Designing a minibinder for the AmbE carrier domain

An arginine sits on a helix of the carrier domain of AmbE, an antimetabolite synthetase from Pseudomonas aeruginosa. It is the one clearly charged side chain in a site otherwise made of hydrophobic and polar residues, and that site is the target for a 72-residue minibinder.

Target sequence: AEDSVELRRVLKVLSRVLGRPLAADQGFASAGGHSLLGVQAIAELRRLTGRQLSLGLLQGDPDAREVVRRCHAAD

Starting binder: SEERKRRLKRVAKREVRRLKREGVPEELAERVLKEMNKVAELVEDSEEEEREIKQAIEKHGDFVIAKFKAAQ

A model of the two together, with the target as the first chain:
């Protein structure tokens, strides 16, 4: 579902780091997320999920739904 | 480790000196330094993470220079 609890939480983190709302089908880099913001986002997502997320998590400009999938695949 | 953070902060200083040489205003360069140092503090105790964060800092330096020159 588009409004899953995990999707909302990931969107909240990414939007906060970007300083603007991110749509669920919008890529982080496409929304203006540069390399330093990417590292900050991953650090926040590590805290949110408790998972050992790679700093390459955002490669390929994934949207938030794909980020949720990648977080589940981590560890 | 604290040593990895220190090394990354030296990279950040080098990058900001490069920004200033390229004509980036002091105020903007200092904001960039603050942001790079914040990210350097996030490094975990791994050579791979240090390398990846170093690359992120360097890529951001390139981005700032490109954006500044495009605005001239």
């Amino acid at each position: 579902a588009e409004d899953s609890v995990e999707l909302r939480r990931v969107l909240k983190v990414l939007s906060r780091v970007l300083g603007r709302p991110l749509a669920a089908d919008q890529g982080f880099a496409s929304a203006g997320g540069h390399s330093l913001l990417g590292v900050q986002a991953i650090a926040e997502l590590r805290r949110l999920t408790g998972r050992q997320l790679s700093l390459g998590l955002l490669q390929g400009d994934p949207d938030a739904r794909e980020v949720v999938r990648r977080c589940h695949a981590a560890d | 480790s604290e040593e990895r953070k220190r090394r990354l902060k030296r990279v950040a200083k080098r990058e900001v000196r490069r920004l200033k040489r390229e004509g980036v205003p002091e105020e903007l360069a200092e904001r960039v330094l603050k942001e790079m140092n914040k990210v350097a503090e996030l490094v975990e105790d791994s050579e791979e993470e240090e390398r990846e964060i170093k690359q992120a800092i360097e890529k951001h330096g390139d981005f700032v220079i490109a954006k500044f020159k495009a605005a001239q």

All structures and binding changes here are computed, and none is confirmed by measurement.

The binder's second helix lays V39 and L42 across target L36, V39, Q40 and A43. Binder E44, in a loop, and E49, on the third helix, form salt bridges with the arginine, R46. The rest of that third helix runs past target L55, S35 and H34. Each mutant alters the parent sequence, meaning the best binder so far.

Here's the takeaway for A56S with K59G: predicted binding deteriorates sharply. In the parent, both residues rest against target S35, and the backbone of A56 hydrogen-bonds to it. The mutant has no reliable bound structure to inspect. Serine and glycine both favor helices less than the residues they replace, so either could be responsible.

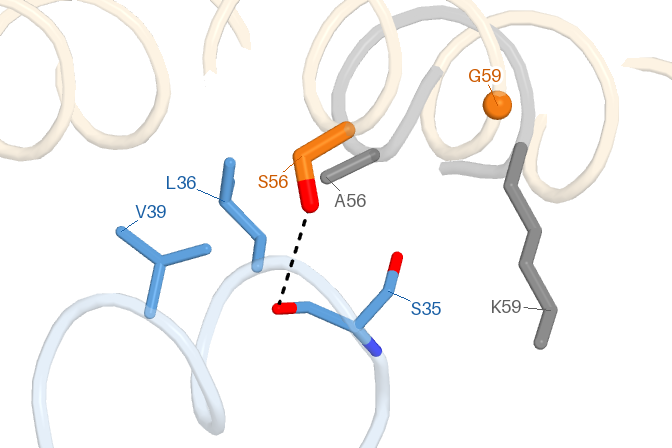
A56S and K59G near target S35, L36 and V39, with old side chains in gray, new ones in orange and target residues in blue. Only one of the repeated predictions is pictured each time, with dashes for its possible hydrogen bonds; the discussion ignores those that don't recur across predictions.

The V39I mutant falls far short of the parent in predicted binding. Binder V39 nestles among target L36, V39 and Q40, and with isoleucine the complex can no longer be modelled convincingly. The difference is a single carbon, which suggests there is little room to spare.

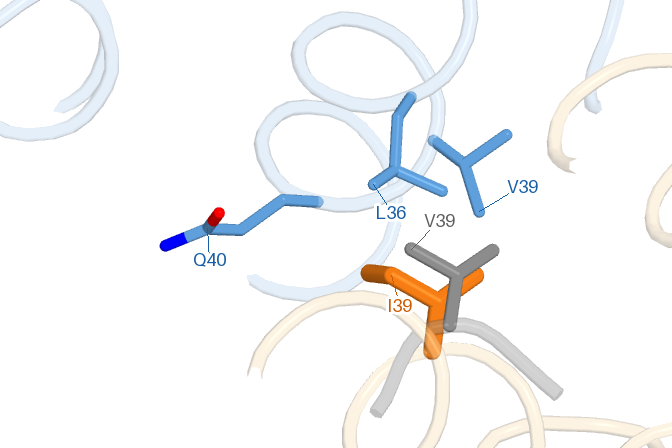
V39I beside target L36, V39 and Q40.

There is reason to expect that M36F with E52L makes binding much weaker. On the second helix, phenylalanine presses against target L36, which methionine only grazes, while leucine keeps the glutamate's contact with target L55. Binder V39 loses touch with target Q40. Neither that small loss nor the added hydrophobic surface clearly explains the drop.

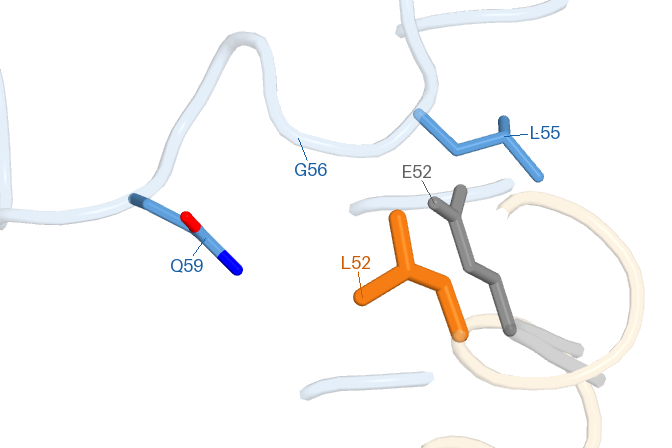
E52L with target L55, G56 and Q59.

When E35K and E49Q are introduced, predicted binding is essentially unchanged. Binder position 35 only brushes target L36 either way. Q49 gives up the salt bridge to target R46 and the contact with L55, and binder V39 and I53 also shed contacts. A new hydrogen bond from binder E52 to the backbone of target L55 may compensate. The parent stays.

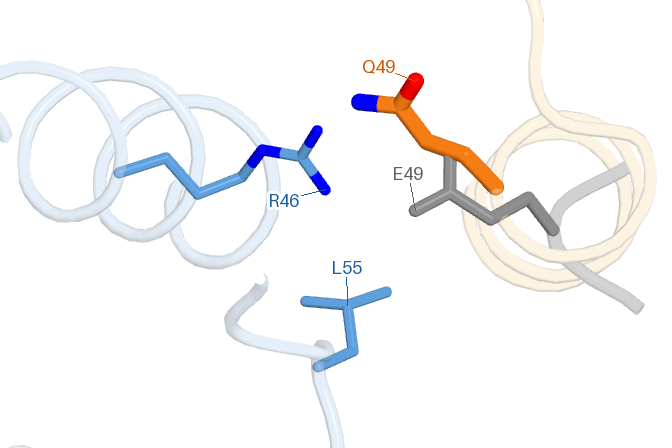
E49Q with target R46 and L55.

The predicted consequence of V39Q is greatly weakened binding. No dependable pose emerges. Glutamine is longer and more polar than valine, and probably suits the snug spot against target L36 and V39 poorly.

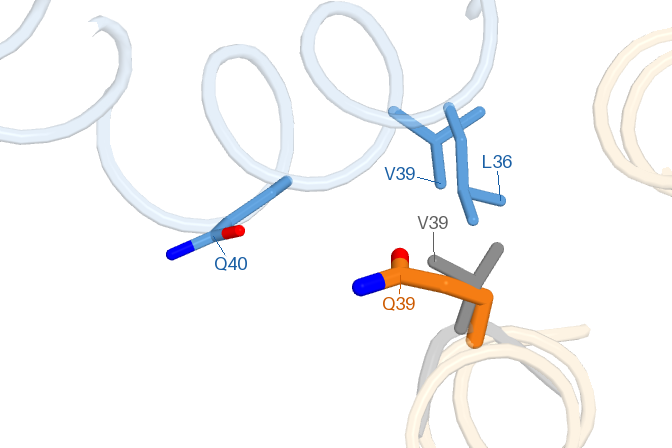
V39Q facing target L36, V39 and Q40.

Following H60Y, the complex shows improved predicted binding. Like histidine, tyrosine lies against target H34 and L36, but its backbone now also hydrogen-bonds to target S35. The larger ring may seat this part of the third helix better. This mutant becomes the parent.

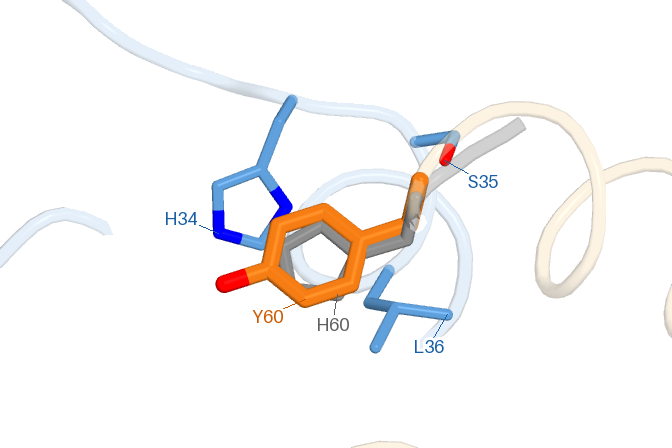
H60Y alongside target H34, S35 and L36.

For E22H with E49R, the takeaway is that predicted binding improves. Position 22, on the first helix, makes no lasting target contact before or after. R49 trades a salt bridge for contact with target R46, despite their like charges. Binder E52 gains a contact with target S54 and a hydrogen bond to the L55 backbone, while binder V39 leaves target Q40. The E52 gains might offset the repulsion, but the cause remains unclear. Both mutations carry forward.

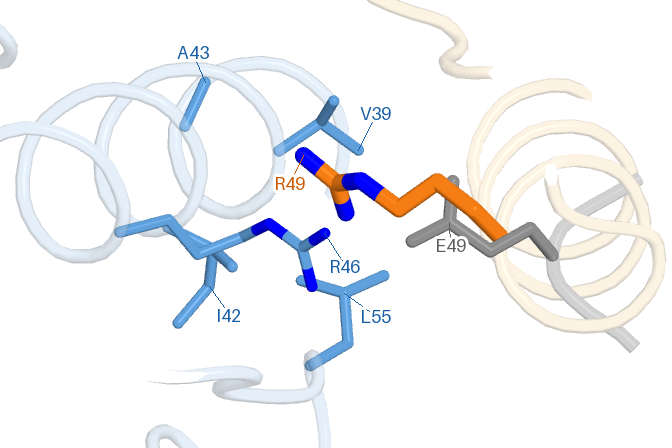
E49R among target V39, I42, A43, R46 and L55.

The mutant combining L42I and R49D is predicted to outperform the parent. Aspartate replaces the like-charge pairing with a salt bridge to target R46 and touches L55. Isoleucine reaches target A43 as well as V39 and Q40. Binder E44 gains a hydrogen bond to target Q52, and binder V39 and I53 recover target Q40 and L55 respectively, although E52 gives up its recent gains. Charge and shape may both help, and the pair joins the parent sequence.

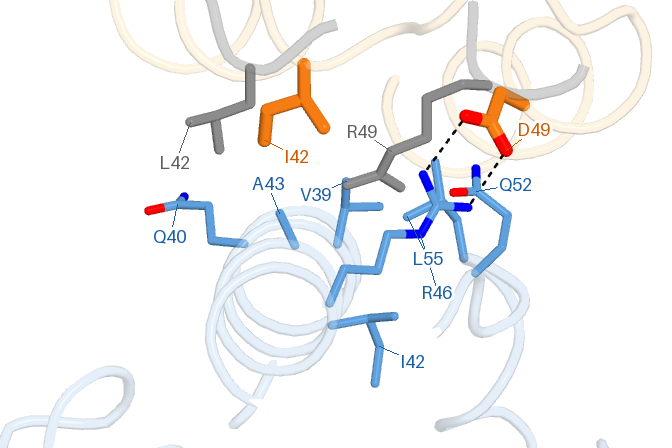
L42I and R49D with target V39, Q40, A43, R46, Q52 and L55.

K38M with A56R can be expected to make binding far weaker. Binder position 38 just skims target Q40 in both versions. R56 hydrogen-bonds to the backbones of target S35 and L55 and reaches target V39. However, binder E44 and Y60 lose their hydrogen bonds, and binder I42 parts from target Q40. A long side chain replacing alanine may wedge its neighbors away, though K38M could contribute.

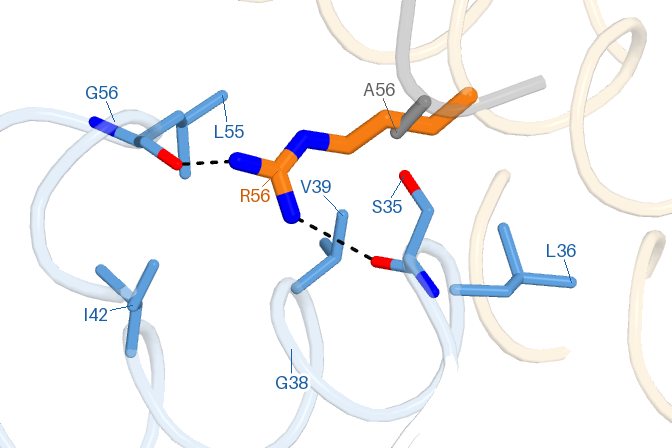
A56R near target S35, L36, V39 and L55.

With M36Y and V39Y introduced, predicted binding is severely weakened. Y36 makes firmer contact with target L36. Y39 keeps valine's partners and adds hydrogen bonds to target Q40 and the L36 backbone. Yet binder I42 loses target Q40 and A43, as though the bulky rings prop the second helix off the surface.

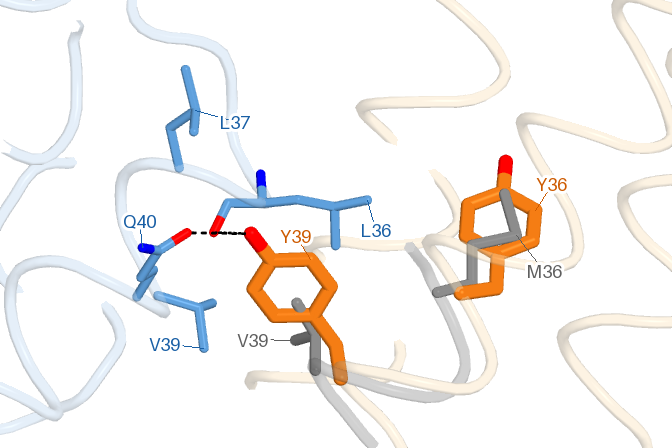
V39Y and M36Y against target L36, L37, V39 and Q40.

The computed consequence of D49T with Y60H is much weaker binding. Threonine cannot form a salt bridge and only grazes target R46 and L55, while histidine lacks tyrosine's backbone hydrogen bond to target S35. Binder E44 also loses its salt bridge, and binder I42 slips off target V39 and A43. Both ends of the interface suffer, so the blame cannot be assigned to one mutation.

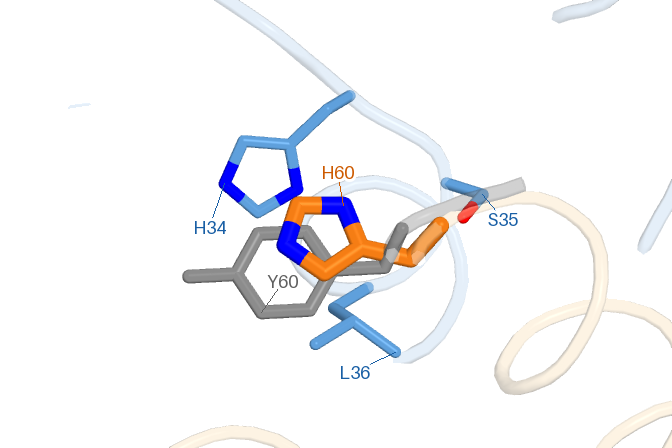
Y60H next to target H34, S35 and L36.

Following M36S and Y60S, the modelled complex shows badly impaired binding. Binder position 36 remains marginal to target L36. S60 keeps the backbone hydrogen bond to target S35 and still touches L36, but no longer reaches H34. This hints that the ring itself matters, although serine at either position could also loosen a helix.

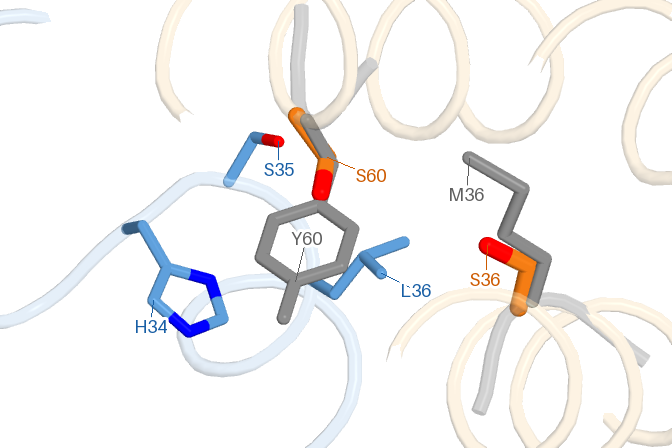
Y60S and M36S with target H34, S35 and L36.

The takeaway for E44Q with D49Q is that predicted binding deteriorates. Both salt bridges to target R46 disappear, along with the hydrogen bond to target Q52, and contacts with target L55 and Q40 thin out. Binder E52 again finds target S54 and the L55 backbone. The earlier Q49 mutant, which retains E44, holds steady, so the arginine may need at least one acidic partner.

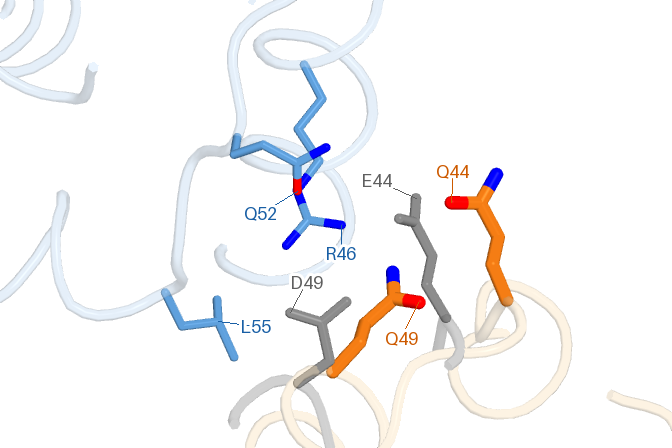
D49Q and E44Q around target R46, Q52 and L55.

The mutant carrying V39A and I42V underperforms the parent in predicted binding. Alanine hardly reaches target L36 and V39, while valine keeps target V39 and A43. Neither touches target Q40. Shrinking both side chains probably leaves this patch underfilled.

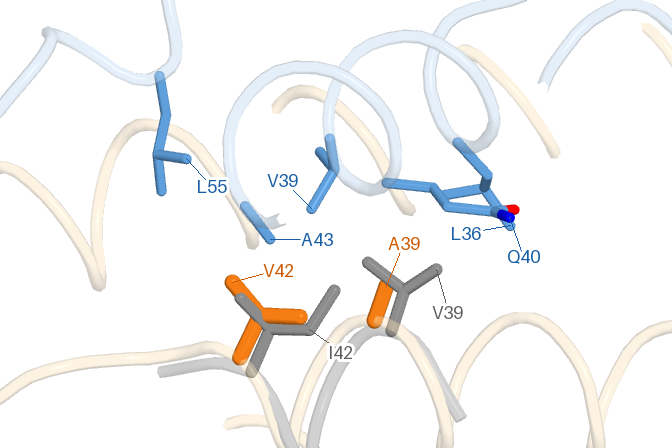
I42V and V39A opposite target L36, V39, Q40, A43 and L55.

There is reason to expect that K59P makes binding weaker. Lysine and proline each make only glancing contact with target S35, but binder I42, some way off, loses target V39. Proline cannot donate a helical hydrogen bond, so a distorted third helix is a plausible cause.

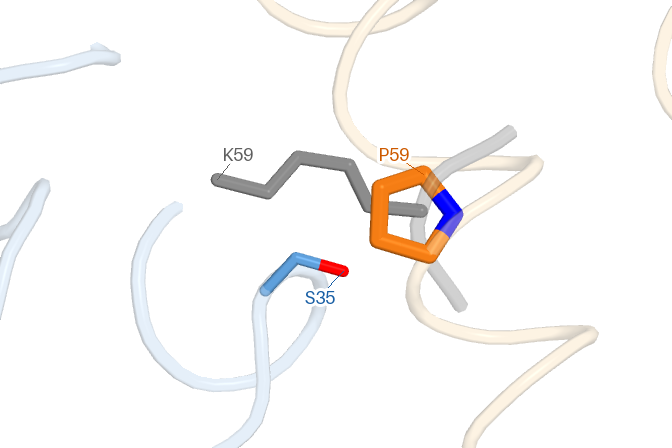
K59P near target S35.

When V39A and I42P are introduced, predicted binding is greatly weakened. Alanine again makes scant contact, and proline holds only target A43, giving up V39 and Q40. The drop exceeds that of V39A with I42V, which points to proline, probably through both lost packing and strain on the second helix.

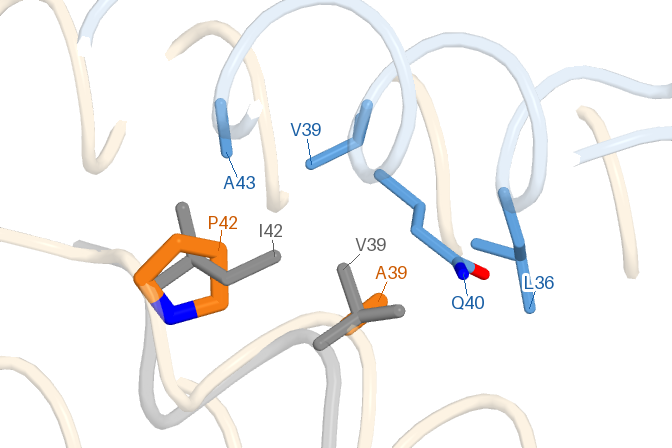
V39A and I42P with target L36, V39, Q40 and A43.

The best design is the parent carrying E22H, L42I, E49D and H60Y. Its interface is modelled with confidence, and it is predicted to bind far better than the starting binder.

Final binder: SEERKRRLKRVAKREVRRLKRHGVPEELAERVLKEMNKVAEIVEDSEEDEREIKQAIEKYGDFVIAKFKAAQ

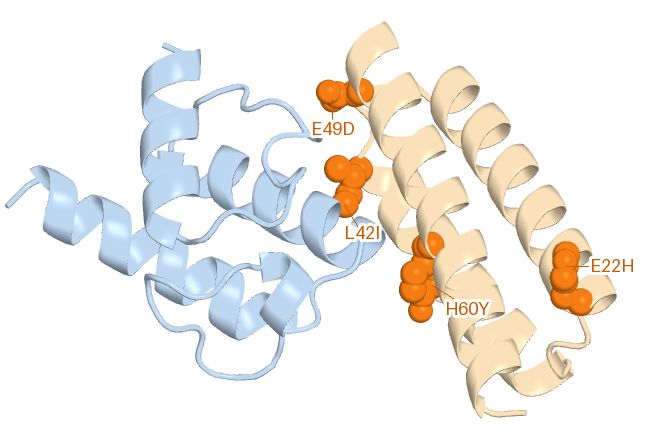
The final complex, with the target in pale blue, the binder in pale orange and side chains that differ from the start as orange spheres.

For this target, the predictions favor a close hydrophobic fit against L36, V39, Q40 and A43, supplied by valine at binder position 39 and isoleucine at 42. They favor tyrosine at binder position 60, lying against target H34 and L36 with F63 also meeting H34, and they lean toward a small alanine at 56 beside target S35. Target R46 is served by the acidic pair E44 and D49, though position 49 can vary while E44 remains. Binder D49, E52 and I53 cover target L55.

The predictions argue against enlarging binder position 39, shrinking 39 and 42 together, neutralizing both partners of the arginine, or putting proline in the contacting helices. They also caution against bulky side chains that gain contacts of their own while their neighbors lose theirs.